# A minibinder against a STAS domain, edit by edit

A phenylalanine on a loop is the landmark of this site, with an aspartate beside it, a stretch of aliphatic side chains nearby and two arginines farther along. The target is the sulfate transporter / antisigma-factor antagonist STAS protein from Candidatus Nitrosacidococcus, and the binder is an 81-residue miniprotein. All structures and outcomes here are computed predictions, untested by experiment.

Target sequence: MSYKIETTSTKNFKIIGVLTFDTVINAGEEGIDLFEFVNDIRVDLQEVTHIDSAGLVLLISWMRYARLRNKSLQFLNVSEKILALAKVSDLDQIIPFS

Starting binder: SERESAKTFLSQAFDFIKDIKLENKNLAAKKKNLLKKLEKIKKIMKEKKLSKKELEEVKEEIVEIMIEGAILEHKEEEAQQ

The two are predicted to dock like this:
């Protein structure tokens, strides 16, 4: 079980490691705490090494959080693996990957 | 434990689905059906001692229900534009 969220600047957060069923609860709570005072949230996914459908649900829940609080949230450096997983899960139209 | 992580995720799934606002009658009916599926899972976990494999299957079903919920929410948002 291994993930880390690094605050690389006041609004940039890098996710490192594993976003799966076993990590998403803790990662989700940590993310919300980090995002609380940030209005333009940027989440860098370059160093996510493994993700499953629970990880995609986490990304959706962060988007929902931001929308409900009138914040913007962007996912950066989304891998081909993440895009493929989103497509087979019917989430590619819902998650705005850049 | 596997059982405790599944119970925590189940609780999160209930909150996730319940918080979806749907005005479209067909979408609202589908939301109600998703909540019924979560209630069935809750019953099964209360009444049975599930194996590790069965707990993994439960976790996967919970994820699928949450994905369906996200799709319903997206459809409602598109209809309101």
């Amino acid at each position: 079980m291994s993930y880390k969220i690094e605050t690389t600047s006041t609004k940039n957060f890098k996710i490192i490691g594993v976003l799966t069923f076993d990590t998403v609860i803790n990662a989700g709570e940590e993310g919300i705490d980090l995002f609380e005072f940030v209005n333009d949230i940027r989440v860098d996914l370059q160093e996510v090494t493994h993700i499953d459908s629970a990880g995609l649900v986490l990304l959706i829940s962060w988007m929902r959080y931001a929308r409900l609080r009138n914040k913007s949230l962007q996912f950066l450096n989304v891998s081909e693996k993440i895009l493929a997983l989103a497509k087979v899960s019917d989430l590619d139209q819902i998650i705005p990957f850049s | 434990s596997e059982r405790e992580s599944a119970k925590t995720f189940l609780s999160q799934a209930f909150d996730f689905i319940k918080d979806i606002k749907l005005e479209n009658k067909n979408l609202a009916a589908k939301k109600k059906n998703l909540l019924k599926k979560l209630e069935k899972i809750k019953k099964i976990m209360k009444e049975k001692k599930l194996s590790k494999k069965e707990l993994e299957e439960v976790k996967e079903e919970i994820v699928e229900i949450m994905i369906e919920g996200a799709i319903l929410e997206h459809k409602e948002e598109e209809a309101q534009q």

The binder meets the target with helices 1 and 3. On helix 1, Phe9 lies against target Phe21 and Ile25, and Phe16 against target Ile60 and Arg64. Helix 3 lays Val63, Met66, Ile67, Ala70 and Ile71 across the hydrophobic surface, then offers Glu73 and Glu77 to the arginines. Each mutant is built on the running best and compared with it.

## p.Glu73Asp

The p.Glu73Asp variant looks like a worse predicted binder than the running best, here the starting design. Binder Glu73, on helix 3, forms salt bridges with target Arg64 and Arg67. Aspartate keeps the charge but is one methylene shorter, and the mutant cannot be placed on the target with confidence. Reach probably matters, though there is no reliable pose to confirm it. Glu73 stays.

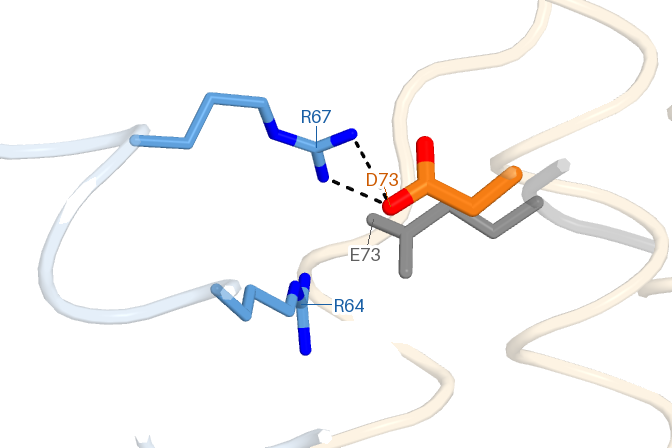
p.Glu73Asp beside target Arg64 and Arg67, with the old side chain in gray, the new one in orange and target residues in blue. Only one of the repeated predictions is pictured each time, with dashes for its possible hydrogen bonds; the discussion ignores those that don't recur across predictions.

## p.Ile20Tyr

The binder is altered by p.Ile20Tyr, and its predicted grip stays much as it was. Ile20 sits in a binder loop and only grazes target Arg64. Tyrosine brushes Arg67 as well but settles against neither, so the ring seems to add little. The edit is not kept.

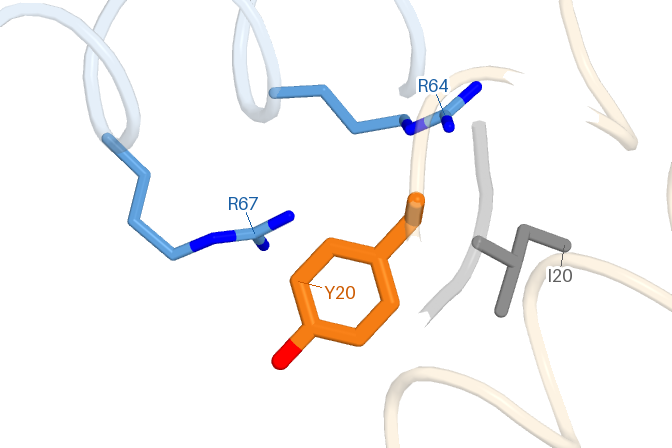
p.Ile20Tyr with target Arg64 and Arg67.

## p.Ser5Arg/p.Glu56Arg

Following p.Ser5Arg/p.Glu56Arg, the complex shows improved predicted binding. On binder helix 1, Ser5 just reaches target Ile25, while arginine lightly touches Asp22 too. Position 56, on helix 3, has no consistent contact before or after, but nearby binder Lys59 gains a salt bridge to Asp22. More positive charge near that aspartate is a plausible explanation, although neither edit can be credited alone. Both are carried forward.

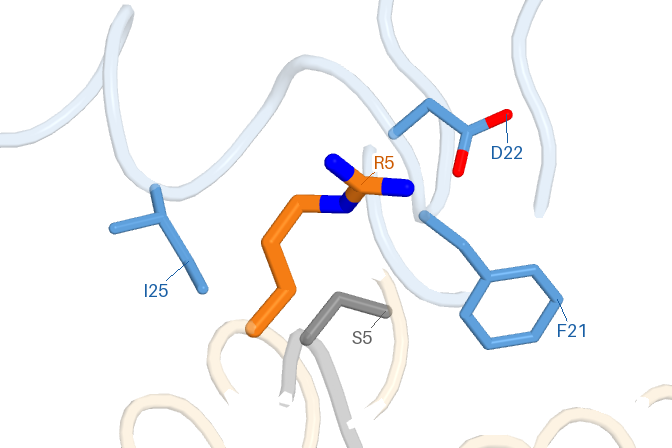
p.Ser5Arg with target Phe21, Asp22 and Ile25.

## p.Lys59Met

After p.Lys59Met, the binder is predicted to hold the target far more tightly than the running best does. Lys59, on binder helix 3, rests against target Phe21 and pairs with Asp22. Methionine gives up the salt bridge but keeps the ring contact, and binder Arg56 now pairs with Asp22 instead. Binder Arg5 also settles onto target Ile25, and Phe9 onto Ala54.

I read this as a better division of labor, with a flexible, nonpolar side chain covering the ring and a neighbor answering the charge. This mutant becomes the running best.

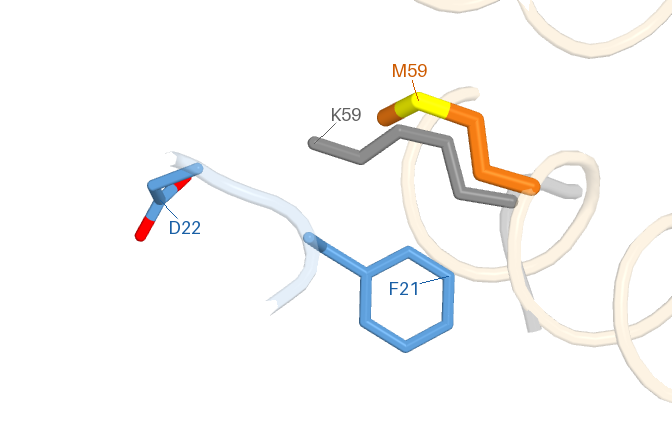
p.Lys59Met with target Phe21 and Asp22.

## p.Ile20Met

The p.Ile20Met variant looks, in the prediction, neither better nor worse than the running best. Methionine skims target Arg64 just as isoleucine does. Taken with the tyrosine result, this suggests that the binder's loop position is peripheral. Ile20 remains.

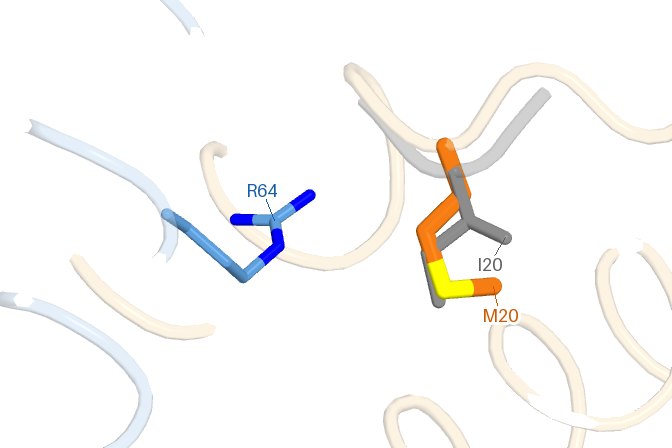
p.Ile20Met with target Arg64.

## p.Glu60Tyr

With p.Glu60Tyr, the binder's modelled grip is greatly loosened. In the running best, Glu60 on binder helix 3 leans against target Phe21. Tyrosine touches the same ring and finds no new partner, so the contacts do not explain the loss. The edit is dropped.

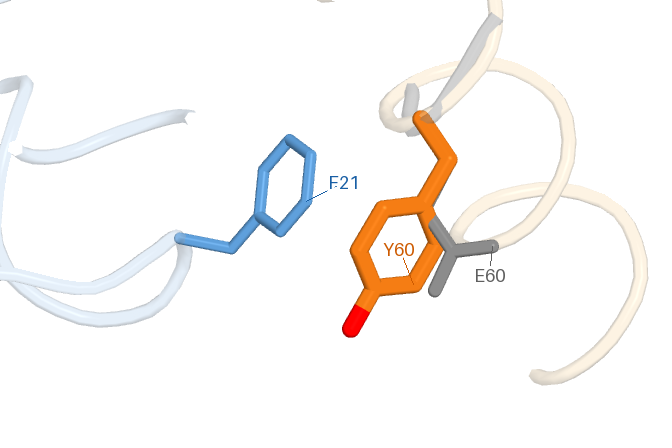
p.Glu60Tyr with target Phe21.

## p.Arg56Phe

Following p.Arg56Phe, the complex shows severely impaired binding in the model. The binder trades its salt bridge from Arg56 to target Asp22 for a ring contact with Phe21. Several binder side chains already cover Phe21, so another probably cannot make up for taking a partner from the carboxylate. Arg56 stays.

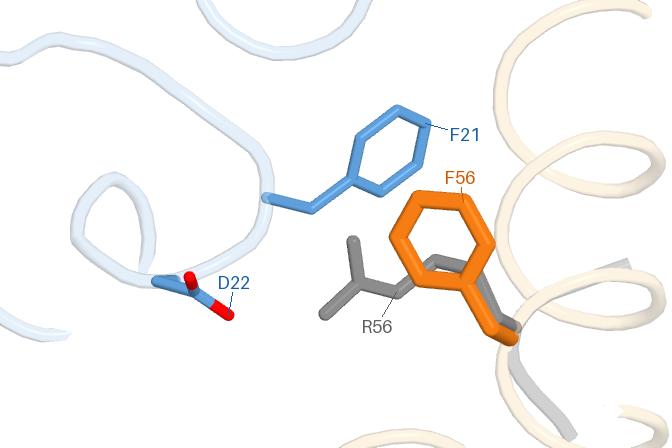
p.Arg56Phe with target Phe21 and Asp22.

## p.Arg5Lys/p.Asp19Pro

After p.Arg5Lys/p.Asp19Pro, the binder is expected to hold on about as tightly as the running best does. Binder Arg5 by now bridges to target Asp22 while lying along Ile25, and lysine, also long and cationic, does both. Asp19, at the end of binder helix 1, makes only glancing contact with target Arg64, as does proline. The preserved contacts fit the unchanged outcome, and neither edit is kept.

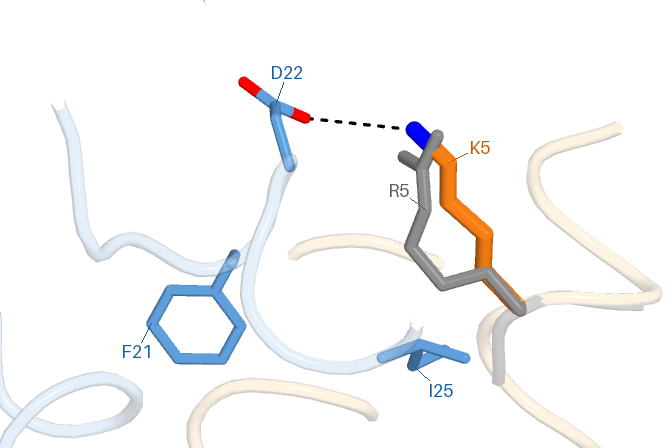
p.Arg5Lys with target Phe21, Asp22 and Ile25.

## p.Phe16Ile

The p.Phe16Ile variant looks about level with the running best in predicted binding. Phe16, on binder helix 1, contacts target Ile60 and Arg64 and has a backbone hydrogen bond with the latter. Isoleucine retains only the packing against Arg64. Meanwhile binder Asp19 gains a salt bridge to Arg64, and Ile71 reaches target Asp90. Gains and losses may cancel, and Phe16 is retained.

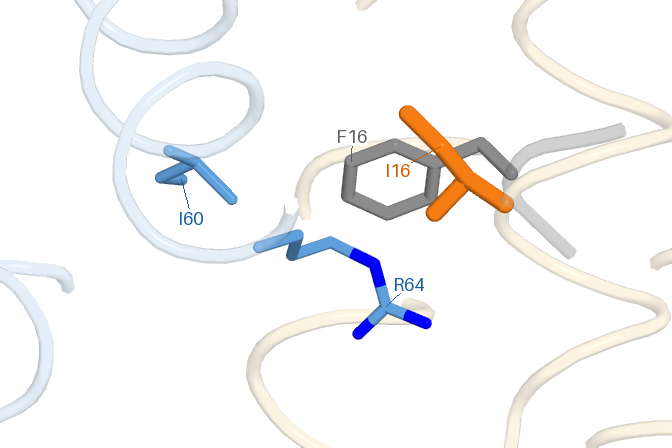
p.Phe16Ile with target Ile60 and Arg64.

## p.Glu60Leu

The binder is altered by p.Glu60Leu, and its computed grip becomes much looser. Leucine touches target Phe21 as glutamate does, but farther along helix 3, binder Ile67 loses target Val57. Both an aromatic and an aliphatic replacement thus fare badly. Perhaps the position needs a polar tip, or an unbranched stem that lets the helix sit properly. Glu60 stays.

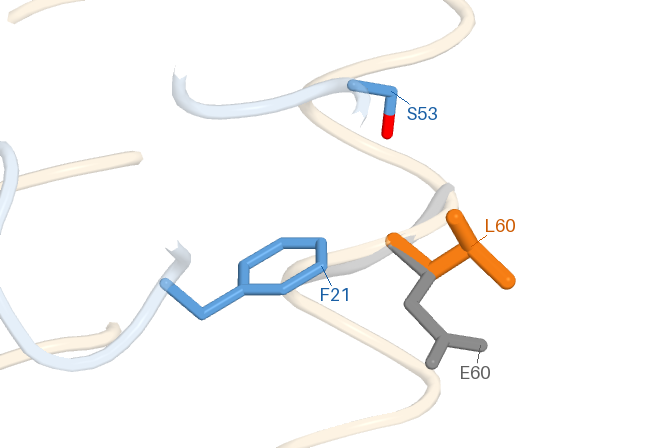
p.Glu60Leu with target Phe21 and Ser53.

## p.Arg56Ala/p.Ala70Val

Following p.Arg56Ala/p.Ala70Val, predicted binding is heavily impaired. No dependable arrangement of the complex emerges. Alanine at binder position 56 cannot make the salt bridge to target Asp22, while valine adds a branched side chain, less suited to a helix, where binder Ala70 sits against target Ile60. Either could be responsible, and both are discarded.

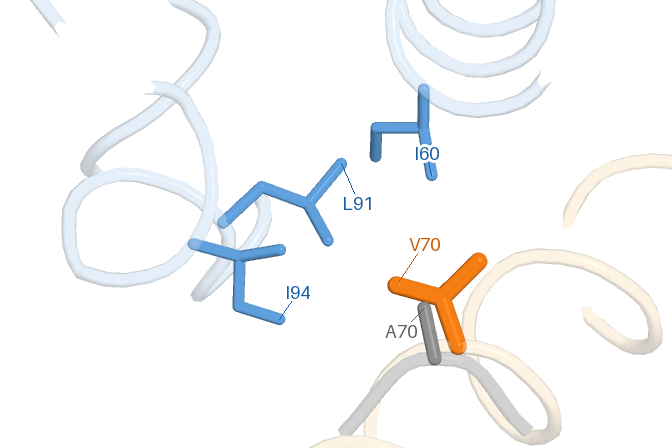
p.Ala70Val with target Ile60, Leu91 and Ile94.

## p.Phe16Tyr/p.Glu77Phe

After p.Phe16Tyr/p.Glu77Phe, the modelled binder holds on more loosely than the running best does. Binder Tyr16 stays against target Arg64 but loses Ile60 and the backbone hydrogen bond. On helix 3, Phe77 forfeits the glutamate's salt bridge to target Arg67 and finds no lasting contact. The bridge from binder Arg56 to target Asp22 also disappears. Weaker charge pairing is a reasonable suspect, but the blame cannot be divided between the edits. Neither is kept.

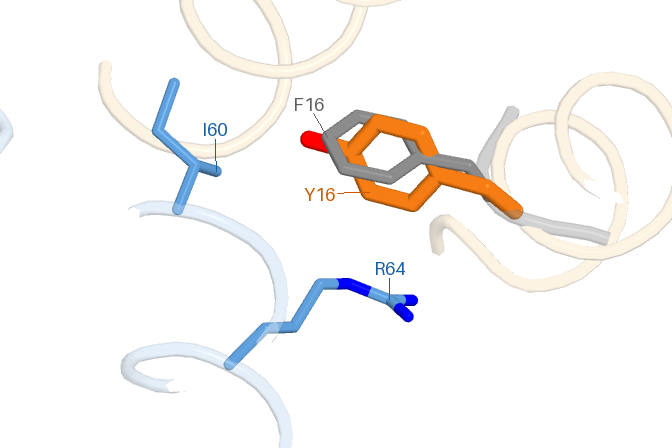
p.Phe16Tyr with target Ile60 and Arg64.

## p.Phe9Leu

The p.Phe9Leu variant looks like a far worse predicted binder than the running best. From binder helix 1, Phe9 nestles among target Phe21, Val24, Ile25 and Ala54. Leucine manages only a faint touch on Ile25. Hydrophobicity alone is apparently not enough, and the patch seems to need the length and flat face of the ring. Phe9 stays.

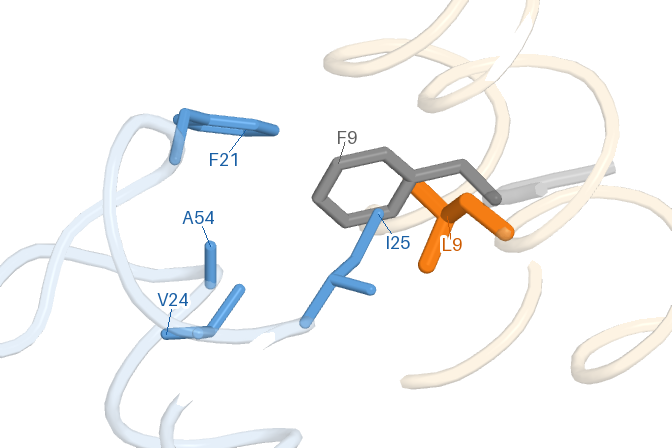
p.Phe9Leu with target Phe21, Val24, Ile25 and Ala54.

## p.Arg56Trp

With p.Arg56Trp, the binder's predicted grip slackens greatly. Like phenylalanine at this binder position, tryptophan lies against target Phe21 and gives up the salt bridge to Asp22. A larger ring does not rescue the exchange, which strengthens the case that charge is what counts here. The edit is rejected.

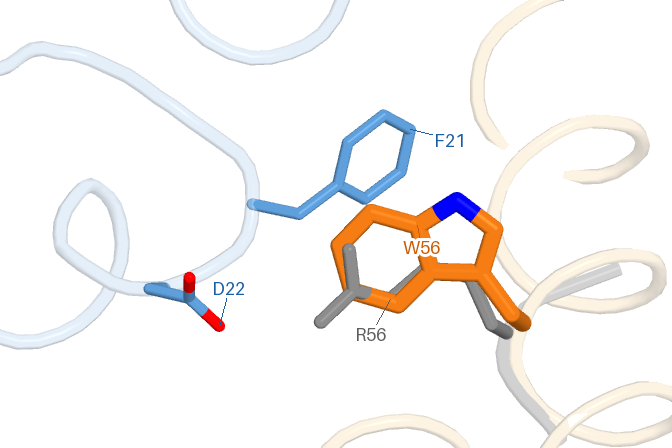
p.Arg56Trp with target Phe21 and Asp22.

## p.Arg5Tyr/p.Ile71Leu

Following p.Arg5Tyr/p.Ile71Leu, the complex shows impaired computed binding. Binder Tyr5 contacts target Phe21, Asp22 and Ile25 and hydrogen-bonds to their backbone, but the salt bridge to Asp22 is gone. On helix 3, Leu71 keeps isoleucine's contact with target Ile94 and adds Asp90. Elsewhere, binder His74 reaches target Gln93, while Phe9 slips off Ala54.

The new contacts may be worth less than the lost ion pair and the seating of Phe9, though neither edit is tested alone. The running best stands.

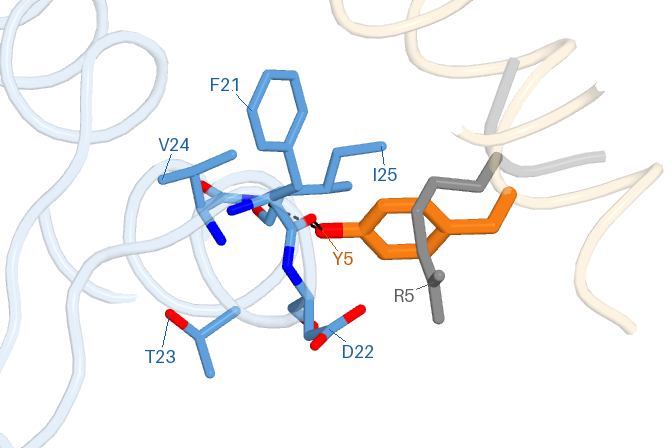
p.Arg5Tyr with target Phe21, Asp22, Thr23, Val24 and Ile25.

## p.Ile67Asn

After p.Ile67Asn, the binder is predicted to hold on far more loosely than the running best does. Ile67, on binder helix 3, spans target Val57 and Leu91. Asparagine keeps only Leu91, and binder Phe16 loses its backbone hydrogen bond with target Arg64. An amide is costly to bury among aliphatic side chains, which probably accounts for the drop. Ile67 stays.

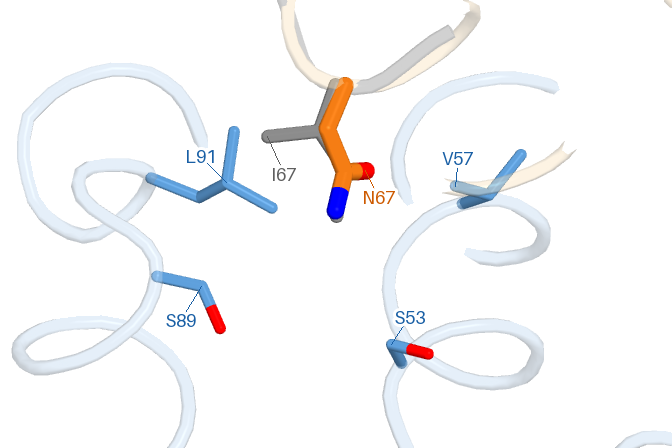
p.Ile67Asn with target Ser53, Val57, Ser89 and Leu91.

## p.Phe16Met

The p.Phe16Met variant looks like a better predicted binder than the running best. Binder Met16 lies against target Arg64, giving up Ile60 and the backbone hydrogen bond, while binder Asp19 gains a salt bridge to Arg64. Isoleucine makes those same exchanges without benefit, so the contacts alone do not explain the gain. A flexible, unbranched side chain may suit the helix and the arginine's stem better. The edit is kept.

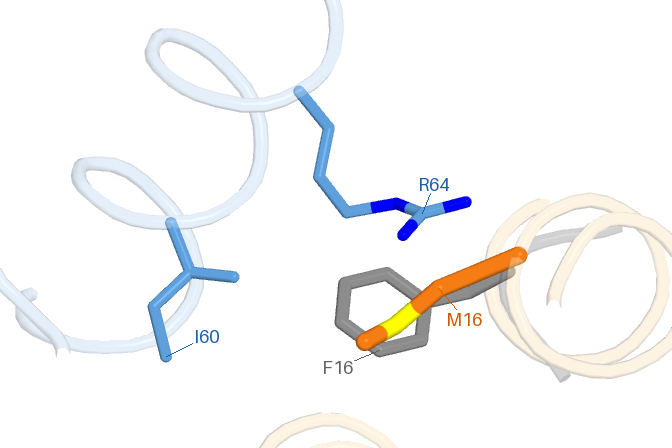
p.Phe16Met with target Ile60 and Arg64.

## What this target wants from a binder

The overall best design carries p.Ser5Arg/p.Phe16Met/p.Glu56Arg/p.Lys59Met. It is predicted to bind far better than the start, with a confidently modelled interface.

Final binder: SERERAKTFLSQAFDMIKDIKLENKNLAAKKKNLLKKLEKIKKIMKEKKLSKKELREVMEEIVEIMIEGAILEHKEEEAQQ

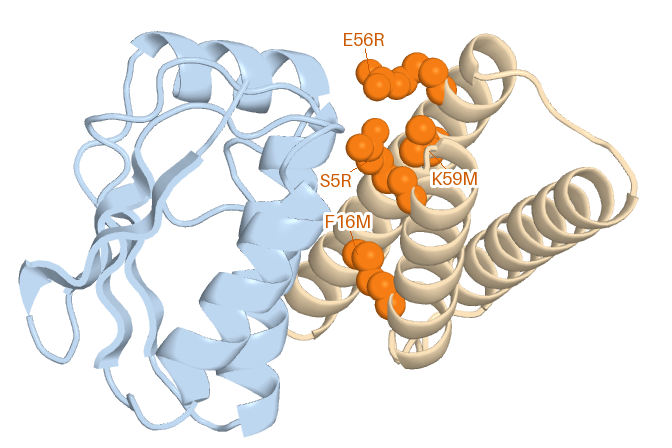
The whole final complex, with the target in pale blue, the binder in pale orange and the side chains that differ from the start as orange spheres.

The predictions favor a hydrophobic center with complementary charges at either end. Around target Phe21, they favor the binder's Phe9 ring and a nonpolar Met59, with Glu60 left in place. Binder Ile67 should stay hydrophobic against target Val57 and Leu91. Binder Val63, Met66, Ala70 and Ile71 complete that surface, though none is varied on its own.

At target Asp22, the predictions favor arginine at binder position 56 and a long cation at position 5, where lysine appears to serve too. At target Arg64 and Arg67, they favor the reach of binder Glu73, with Asp19 and Glu77 also making salt bridges and methionine the best residue tried at position 16. Binder position 20 seems indifferent to the replacements tried.

The changes to avoid, on these predictions, are trading a salt bridge to Asp22 for an aromatic contact, replacing Glu60 with a bulky hydrophobic residue, shortening Phe9 or Glu73, and putting a polar side chain at position 67.